# Antibody Fv substitutions against an archaeal TusA family sulfurtransferase

Target (residues unprefixed): MLRPIGEEDDGCVEKSPQRHAIMGGATKPAPTHRLNVLGFHCPVPVMKTKEALLGLNKGDVLEVLADDPETRFDMPMVLGRTHHRLLEMQEEHGELRFLIEVDP

Starting Fv (H: heavy, L: light, each numbered sequentially): VH: EVQLVESGGGVVQPGRSLRLSCAASGFTIGNVLMHWVRQAPGKGPEWVAVIKRSGGSTHSADSVKGRFTISRDNSFNTLYLQMNSLGPEDTAVYYCAREGIIERGGRSYGVDFFWGQGTLVTVSS VL: QSVLTQPPSVSGAPGQRVTISCTGSSSNIGGSNTVHWYQQLPGRAPKLLIFDNDERPSGVPDRFSGSKSGTSASLAITGLQTEDEAYYYCQSFDFSRVRIVFGGGTKVTVL

A model of the two together, with the target as the first chain:
């Protein structure tokens, strides 16, 4: 489910790890939206990401959380065929965090 | 005990083809991401290709794209690398590698490799 | 030319501390991607030494340690022993190139 940052999830039991890109004022823009696809397997994380991006506006920043290791390859390859820009891929303890700038 | 045993290396002339095999034991090859990595003499490793889990797609380095094909046979627990149009720049020890050997809480820690023993491919005239 | 840059060699006397740098870019180490380290003894395949920047697999002595900051990672060996003489490689993922990337390797010589 796609939600703007700053709005509470409606009783979602999905993990909401407190992962902030706040490490001394990083140059990357803050996310405006979050998509949680933890627990989903290929091709679902990429499919849901593409679907979410269609509903966002130029300048929005989508944070995607995934844990299928195949997403490490699939996400950059799929985004490379779009006008969206992958700003960051963070990996920690088997969890992947993607930061995607919509149609910059 | 996890083992990866590569075979099929040898000396070949430029322009020829070679097929490498990697016999896996101690785990099911279709349940993990499997890779080929090569190491030219005196140099660091170079990633070649990955095959994703059961029914998964493949991805390879630009330097070998269109010439090399990674594949597997889950029935024989065996990984393959078909190498076509070989040139001197392909001379290396070729390792198969299993991804994600470190797990905690049911989750892999990224692209950490368990390496096989390697098989030498020499391309020379 | 490796995507990740390591010094070609470092040396130390037994008991000393040596460090090996691994420098990347914003699309790999600087993108907060994990760094793994491998030890390669002569004539052998590489073996995992440090994973997830600073974690040790079972059986690796605590004199090996890793760290990461910015676009760089570092492997430290304290209490250097003669059996530590080997090549050491760093590894990360590069999301712009969509591939696994390695350093060119560092030879550790024990004097």

All structures and binding effects were computed, not measured.

## Mutant 1: H:R107I + H:S108M + L:G31K + L:V98R

In CDR-H3, H:R107 formed salt bridges with target D67 and E95, and H:S108 grazed G94. L:G31 (CDR-L1) skimmed the E88–Q90 strand, and L:V98 (CDR-L3) packed against helical F73, P76 and M77.

Predicted binding went sharply downward. No reliable pose emerged, but losing salt bridges and putting charge against a hydrophobic patch were plausible costs.

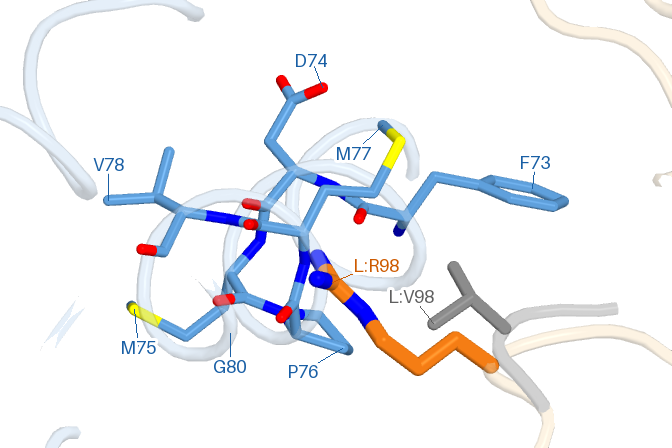
L:V98R laid onto the earlier pose near F73, P76 and M77, with the old side chain gray, the new orange and the target blue. The close-ups each come from a single predicted structure, whose polar contacts are dashed; only those that persist from model to model count as bonds in the text.

## Mutant 2: L:N33I

L:N33 in CDR-L1 rested against target M89.

The variant was the stronger predicted binder and became the incumbent. Isoleucine kept that contact, probably suiting methionine better than a polar amide did. Elsewhere, H:R53 reached P69 and L:G30 hydrogen-bonded to K28, while L:F95 left M89.

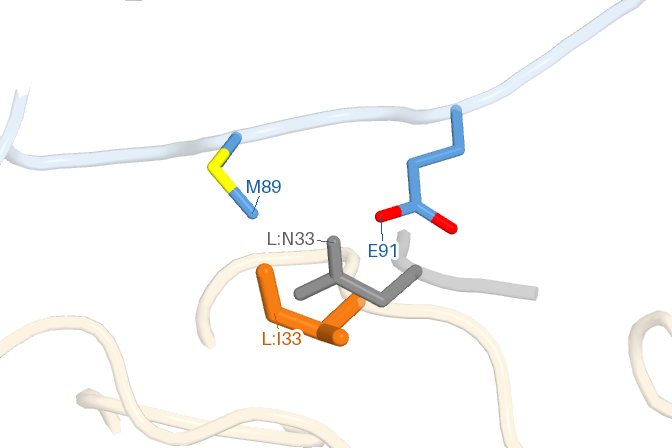
L:N33I beside M89 and E91.

## Mutant 3: H:R107G + L:S26Y + L:G31F + L:T34A

H:R107 paired with D67. In CDR-L1, L:S26 grazed L87, L:G31 shared a backbone hydrogen bond with M89, and L:T34 bonded to E91.

The model showed a large affinity loss relative to the incumbent. L:F31 lay along L86–M89, and L:Y26 still only grazed L87. The salt bridge and both hydrogen bonds disappeared, probably outweighing the added packing.

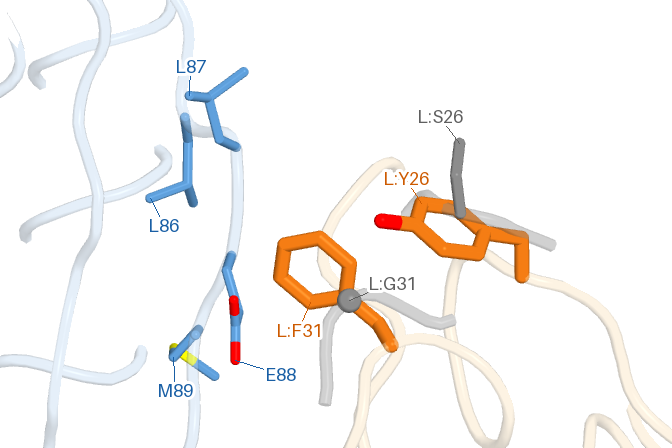
L:G31F and L:S26Y near L86–M89.

## Mutant 4: H:R107W + H:Y109M + H:G110L

In CDR-H3, H:R107 paired with D67, H:Y109 lay against H93 and G94, and H:G110 brushed R72 and E91.

The mutant was flagged for a predicted affinity loss. H:M109 reached P69, G94 and L96, but H:W107 and H:L110 hardly met the target. Hydrophobic bulk apparently could not replace charge pairing near these acidic loops.

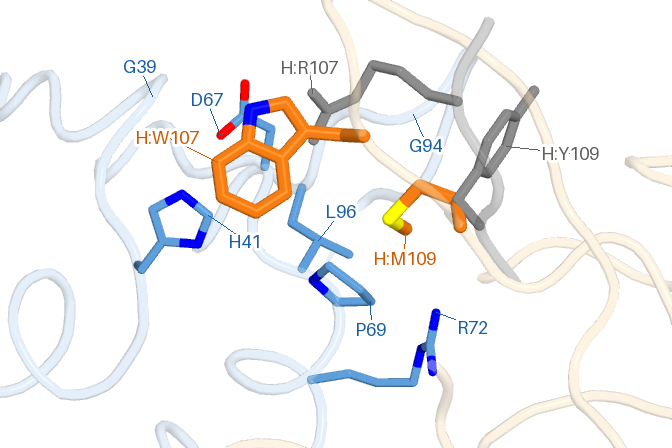
H:Y109M and H:R107W near D67, P69, G94 and L96.

## Mutant 5: L:S32G + L:I33P + L:T34A

In CDR-L1, L:S32 bonded to E88 and touched Q90, L:I33 contacted M89, and L:T34 bonded to E91.

Together, the substitutions boosted predicted binding, making this the incumbent. L:G32 and L:A34 hydrogen-bonded to E91 through their backbones, L:P33 kept M89, and L:F95 regained it. Glycine's flexibility beside proline's rigidity may have fitted the loop to the strand.

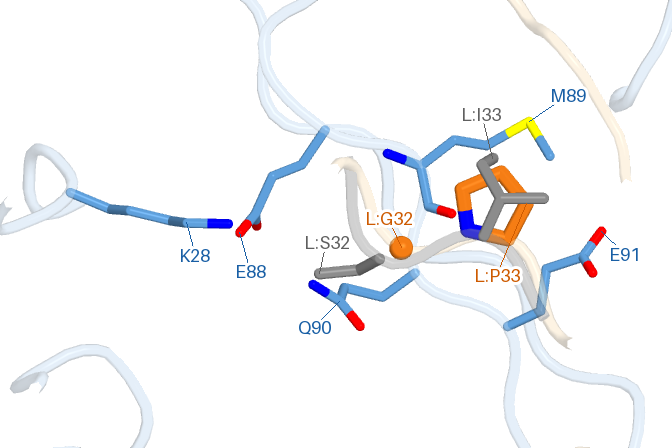
L:S32G and L:I33P along E88–E91.

## Mutant 6: H:S57R + H:S108R + L:F93M

H:S57 (CDR-H2) had no stable contact, H:S108 grazed D67 and G94, and L:F93 (CDR-L3) packed against R72, F73 and M89.

Predicted binding moved in neither direction. H:R57 formed salt bridges with E70 and D74, and L:M93 kept the same partners. H:R108 found none and H:R107 lost D67, so gains and losses may have cancelled.

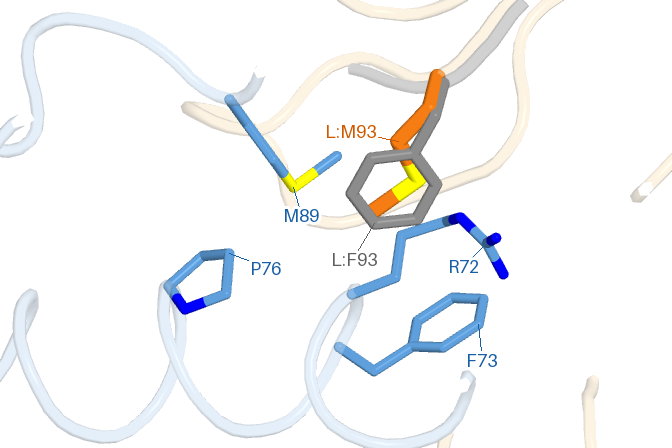
L:F93M among R72, F73, P76 and M89.

## Mutant 7: H:R53P + H:R107K + H:Y109R + L:F95N

H:R53 (CDR-H2) paired with D68 and E70, and H:R107 with D67 and E95. H:Y109 touched H93, while L:F95 (CDR-L3) covered P76 and L86–M89.

This was a far weaker predicted binder than the incumbent, with no dependable pose. Proline removed a charge and a backbone donor, and asparagine removed an aromatic surface; either could have mattered.

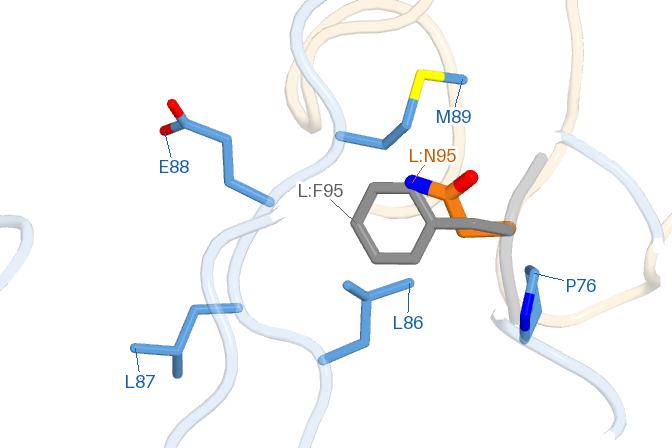
L:F95N near P76 and L86–M89.

## Mutant 8: H:Y109E + L:G32A + L:D52G + L:F95Y

H:Y109 touched H93, which L:D52 (CDR-L2) grazed. L:G32 bonded to E91's backbone, and L:F95 covered P76 and L86–M89.

Modelled affinity fell steeply. H:E109 and L:Y95 bonded to the backbones of H93 and L87, respectively, and L:A32 kept its bond. However, L:G52 touched nothing, L:Y95 left P76, and L:A34 lost its E91 bond. Adding glutamate near an acidic surface may also have hurt.

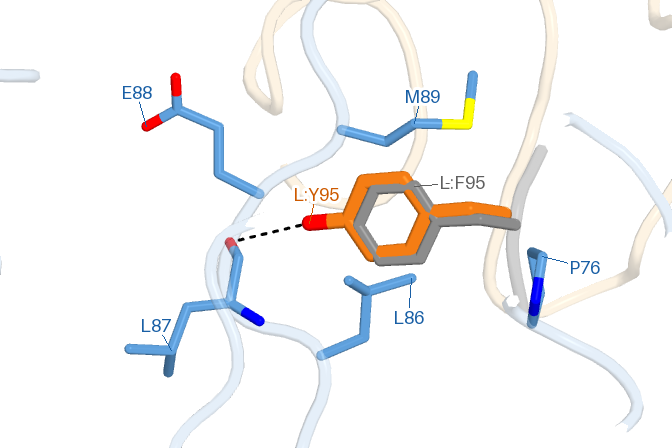
L:F95Y near P76 and L86–M89.

## Mutant 9: H:K52H + H:V111W + L:P33V

H:K52 (CDR-H2) touched E70 and paired with D74, H:V111 (CDR-H3) leaned on R72, and L:P33 on M89.

The prediction flagged little change in affinity. H:H52 traded the salt bridge for F73 packing, H:W111 bonded to E91, and L:V33 to M89's backbone. With L:A34 losing its E91 bond, the exchanges apparently balanced.

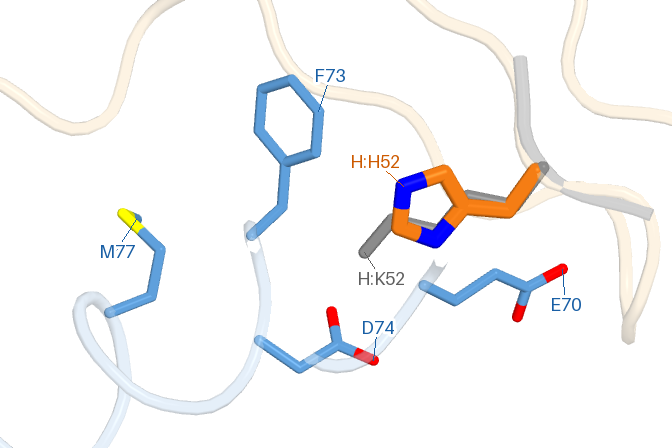
H:K52H near E70, F73 and D74.

## Mutant 10: H:S57R + H:S108R + H:Y109K + L:P57L

H:S57 and L:P57 (CDR-L2) lacked stable contacts, H:S108 grazed D67 and G94, and H:Y109 touched H93.

The combination raised predicted binding and became the incumbent. H:R57 bridged E70 and D74. H:R108 bonded to the backbones of D67 and G94, while H:R107 lost its salt bridges. H:K109's backbone bonded to H93, and L:L57 touched nothing. Both arginines had appeared in mutant 6 without a gain, so H:K109 may have helped seat H:R108, though no mutant isolated it.

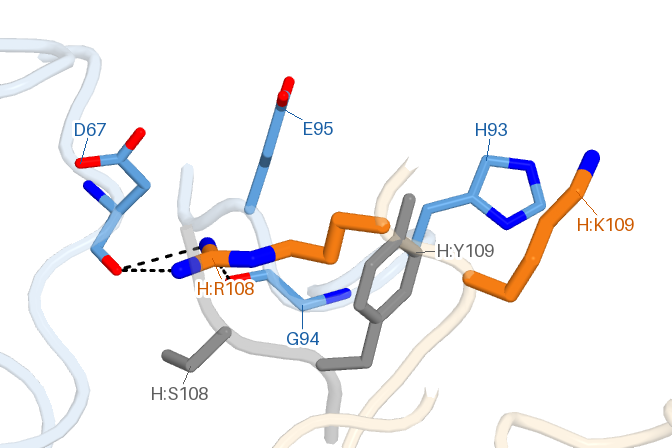
H:S108R and H:Y109K near D67 and H93–E95, with the old binder laid onto the new pose.

## Mutant 11: H:R53Y + L:P33L + L:F95W

H:R53 paired with D68, L:P33 touched M89, and L:F95 packed against P76, L86, E88 and M89.

Predicted binding headed downward. H:Y53 offered D68 a hydrogen bond in place of the salt bridge, L:L33 kept M89, and L:W95 left P76. L:G31's backbone bond and H:L33's F73 contact also vanished, suggesting that the larger residues disturbed the fit.

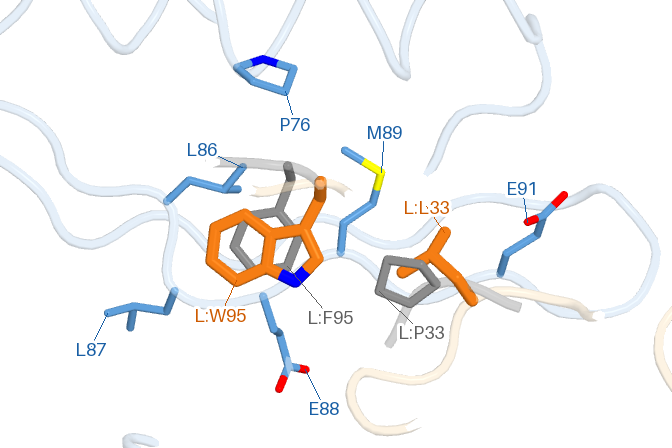
L:F95W and L:P33L near P76 and L86–M89.

## Mutant 12: H:R53Y + L:G31F + L:D52A

H:R53 paired with D68, L:G31 bonded to M89's backbone, and L:D52 touched E92 and bonded to H93.

The variant was a weaker modelled binder than the incumbent. H:Y53 again gave up the salt bridge, and L:A52 lost contact. L:F31 kept the backbone bond and covered L86–M89, but the pose shifted and L:P33 left M89, possibly to accommodate the ring.

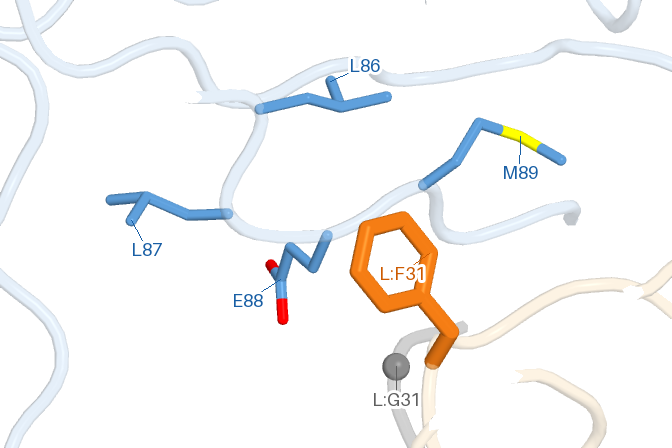
L:G31F against L86–M89.

## Mutant 13: H:R107H

H:R107 no longer held any stable contact.

The substitution left predicted affinity about level with the incumbent's. Histidine also stayed clear of the target, suggesting that this position had become dispensable once H:R108 engaged D67.

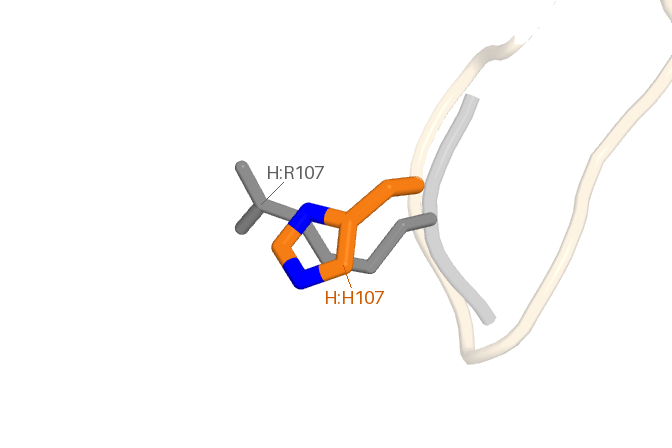
H:R107H, with no target residue close enough to draw.

## Mutant 14: H:R57K + L:G32P + L:P33S + L:V98I

H:R57 bridged E70 and D74, L:G32 bonded to E91, L:P33 touched M89, and L:V98 packed against F73, P76 and M77.

The model flagged a large affinity loss. H:K57 and L:S33 lost their contacts, and L:I98 left M77. L:P32 kept its bond, but L:G31 and L:A34 lost theirs. Lysine probably could not span two carboxylates as arginine had, and moving the proline may have distorted CDR-L1.

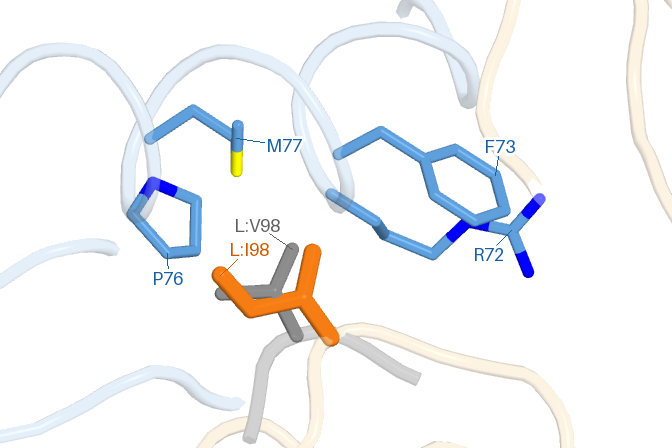
L:V98I near F73, P76 and M77.

## Mutant 15: L:G31M

L:G31 shared a backbone hydrogen bond with M89.

This single substitution reduced predicted binding. Methionine kept the bond and added packing on L86–E88, but L:P33 left M89 and H:R108 left G94. As with the other replacements here, bulk may have disturbed the surrounding fit.

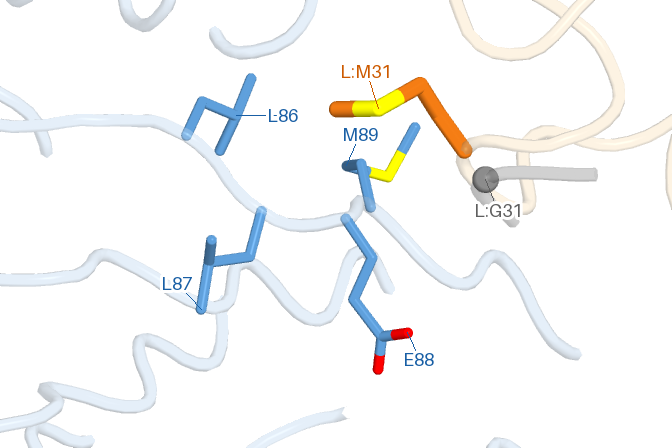
L:G31M beside L86–M89.

## Mutant 16: H:S54Y + L:D52A + L:I100V

H:S54 (CDR-H2) touched C42 and bonded to E70, L:D52 engaged E92 and H93, and L:I100 (CDR-L3) touched F73.

Predicted binding showed no clear shift. H:Y54 kept C42 and the backbone bond to E70, and reached P43. That packing may have offset L:A52 losing contact and L:V100 only grazing F73.

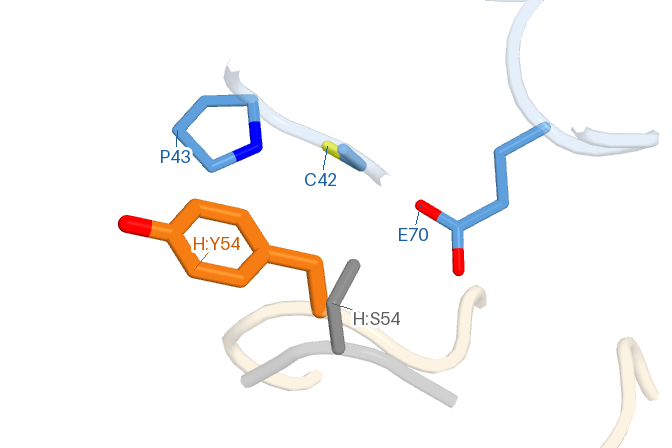
H:S54Y near C42, P43 and E70.

## Mutant 17: H:R57G + H:E99G + H:R108W + H:K109E

H:R57 paired with E70 and D74, and H:E99 (CDR-H3) with R72. H:R108 gripped D67, H93 and G94, and H:K109 bonded to H93.

The variant was by far a weaker predicted binder than the incumbent. Of these contacts, only packing between H:W108 and H93 remained. Stripping salt bridges and reversing a charge near the acidic loops probably explained the drop.

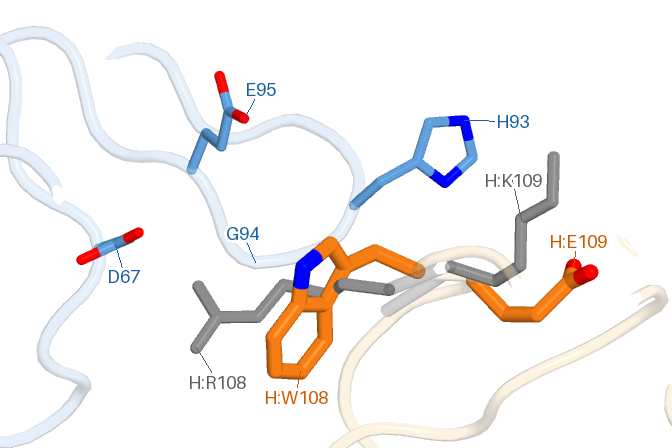
H:R108W and H:K109E near D67 and H93–E95.

## Mutant 18: H:G100S

H:G100 in CDR-H3 had no stable target contact.

Computed affinity stayed near the incumbent's. Serine made no contact either, and the loop apparently tolerated it.

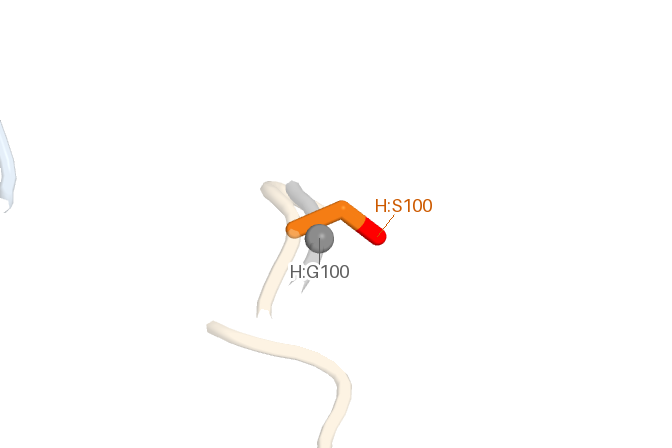
H:G100S, with no target residue close enough to draw.

## What the predictions favored

Mutant 10 was the best design overall, with a confidently modelled interface and far better predicted binding than the start. It carried H:S57R + H:S108R + H:Y109K + L:S32G + L:N33P + L:T34A + L:P57L.

Final Fv: VH: EVQLVESGGGVVQPGRSLRLSCAASGFTIGNVLMHWVRQAPGKGPEWVAVIKRSGGRTHSADSVKGRFTISRDNSFNTLYLQMNSLGPEDTAVYYCAREGIIERGGRRKGVDFFWGQGTLVTVSS VL: QSVLTQPPSVSGAPGQRVTISCTGSSSNIGGGPAVHWYQQLPGRAPKLLIFDNDERLSGVPDRFSGSKSGTSASLAITGLQTEDEAYYYCQSFDFSRVRIVFGGGTKVTVL

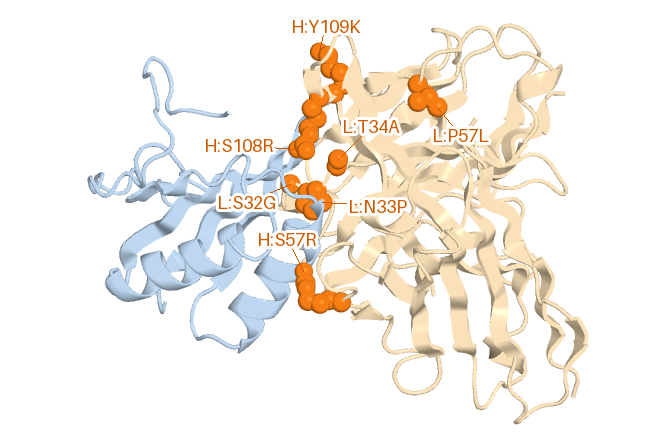
The final complex, with the target pale blue, the binder pale orange and side chains that differ from the start as orange spheres.

The predictions favored a largely hydrophobic cradle for target F73, P76 and M77, built from H:L33, H:H35, H:W47, H:V50, H:H59, L:F93, L:V98 and L:I100. Around it they favored complementary charges: H:K52, H:R53 and H:R57 for D68, E70 and D74, H:R108 and H:K109 at the D67 and H93 loops, and H:E99 for R72.

Along the L86–E91 strand, they favored L:F95 and a compact CDR-L1 that bonded through its backbone, with glycine at L:31, small residues at L:32 and L:34, and a nonpolar one at L:33.

Bulk at L:31 was the clearest thing to avoid. Replacing L:F95 or H:R53, or placing glutamate at H:109, also always accompanied predicted losses, though only in combinations. Extra packing tended not to pay when it displaced existing contacts.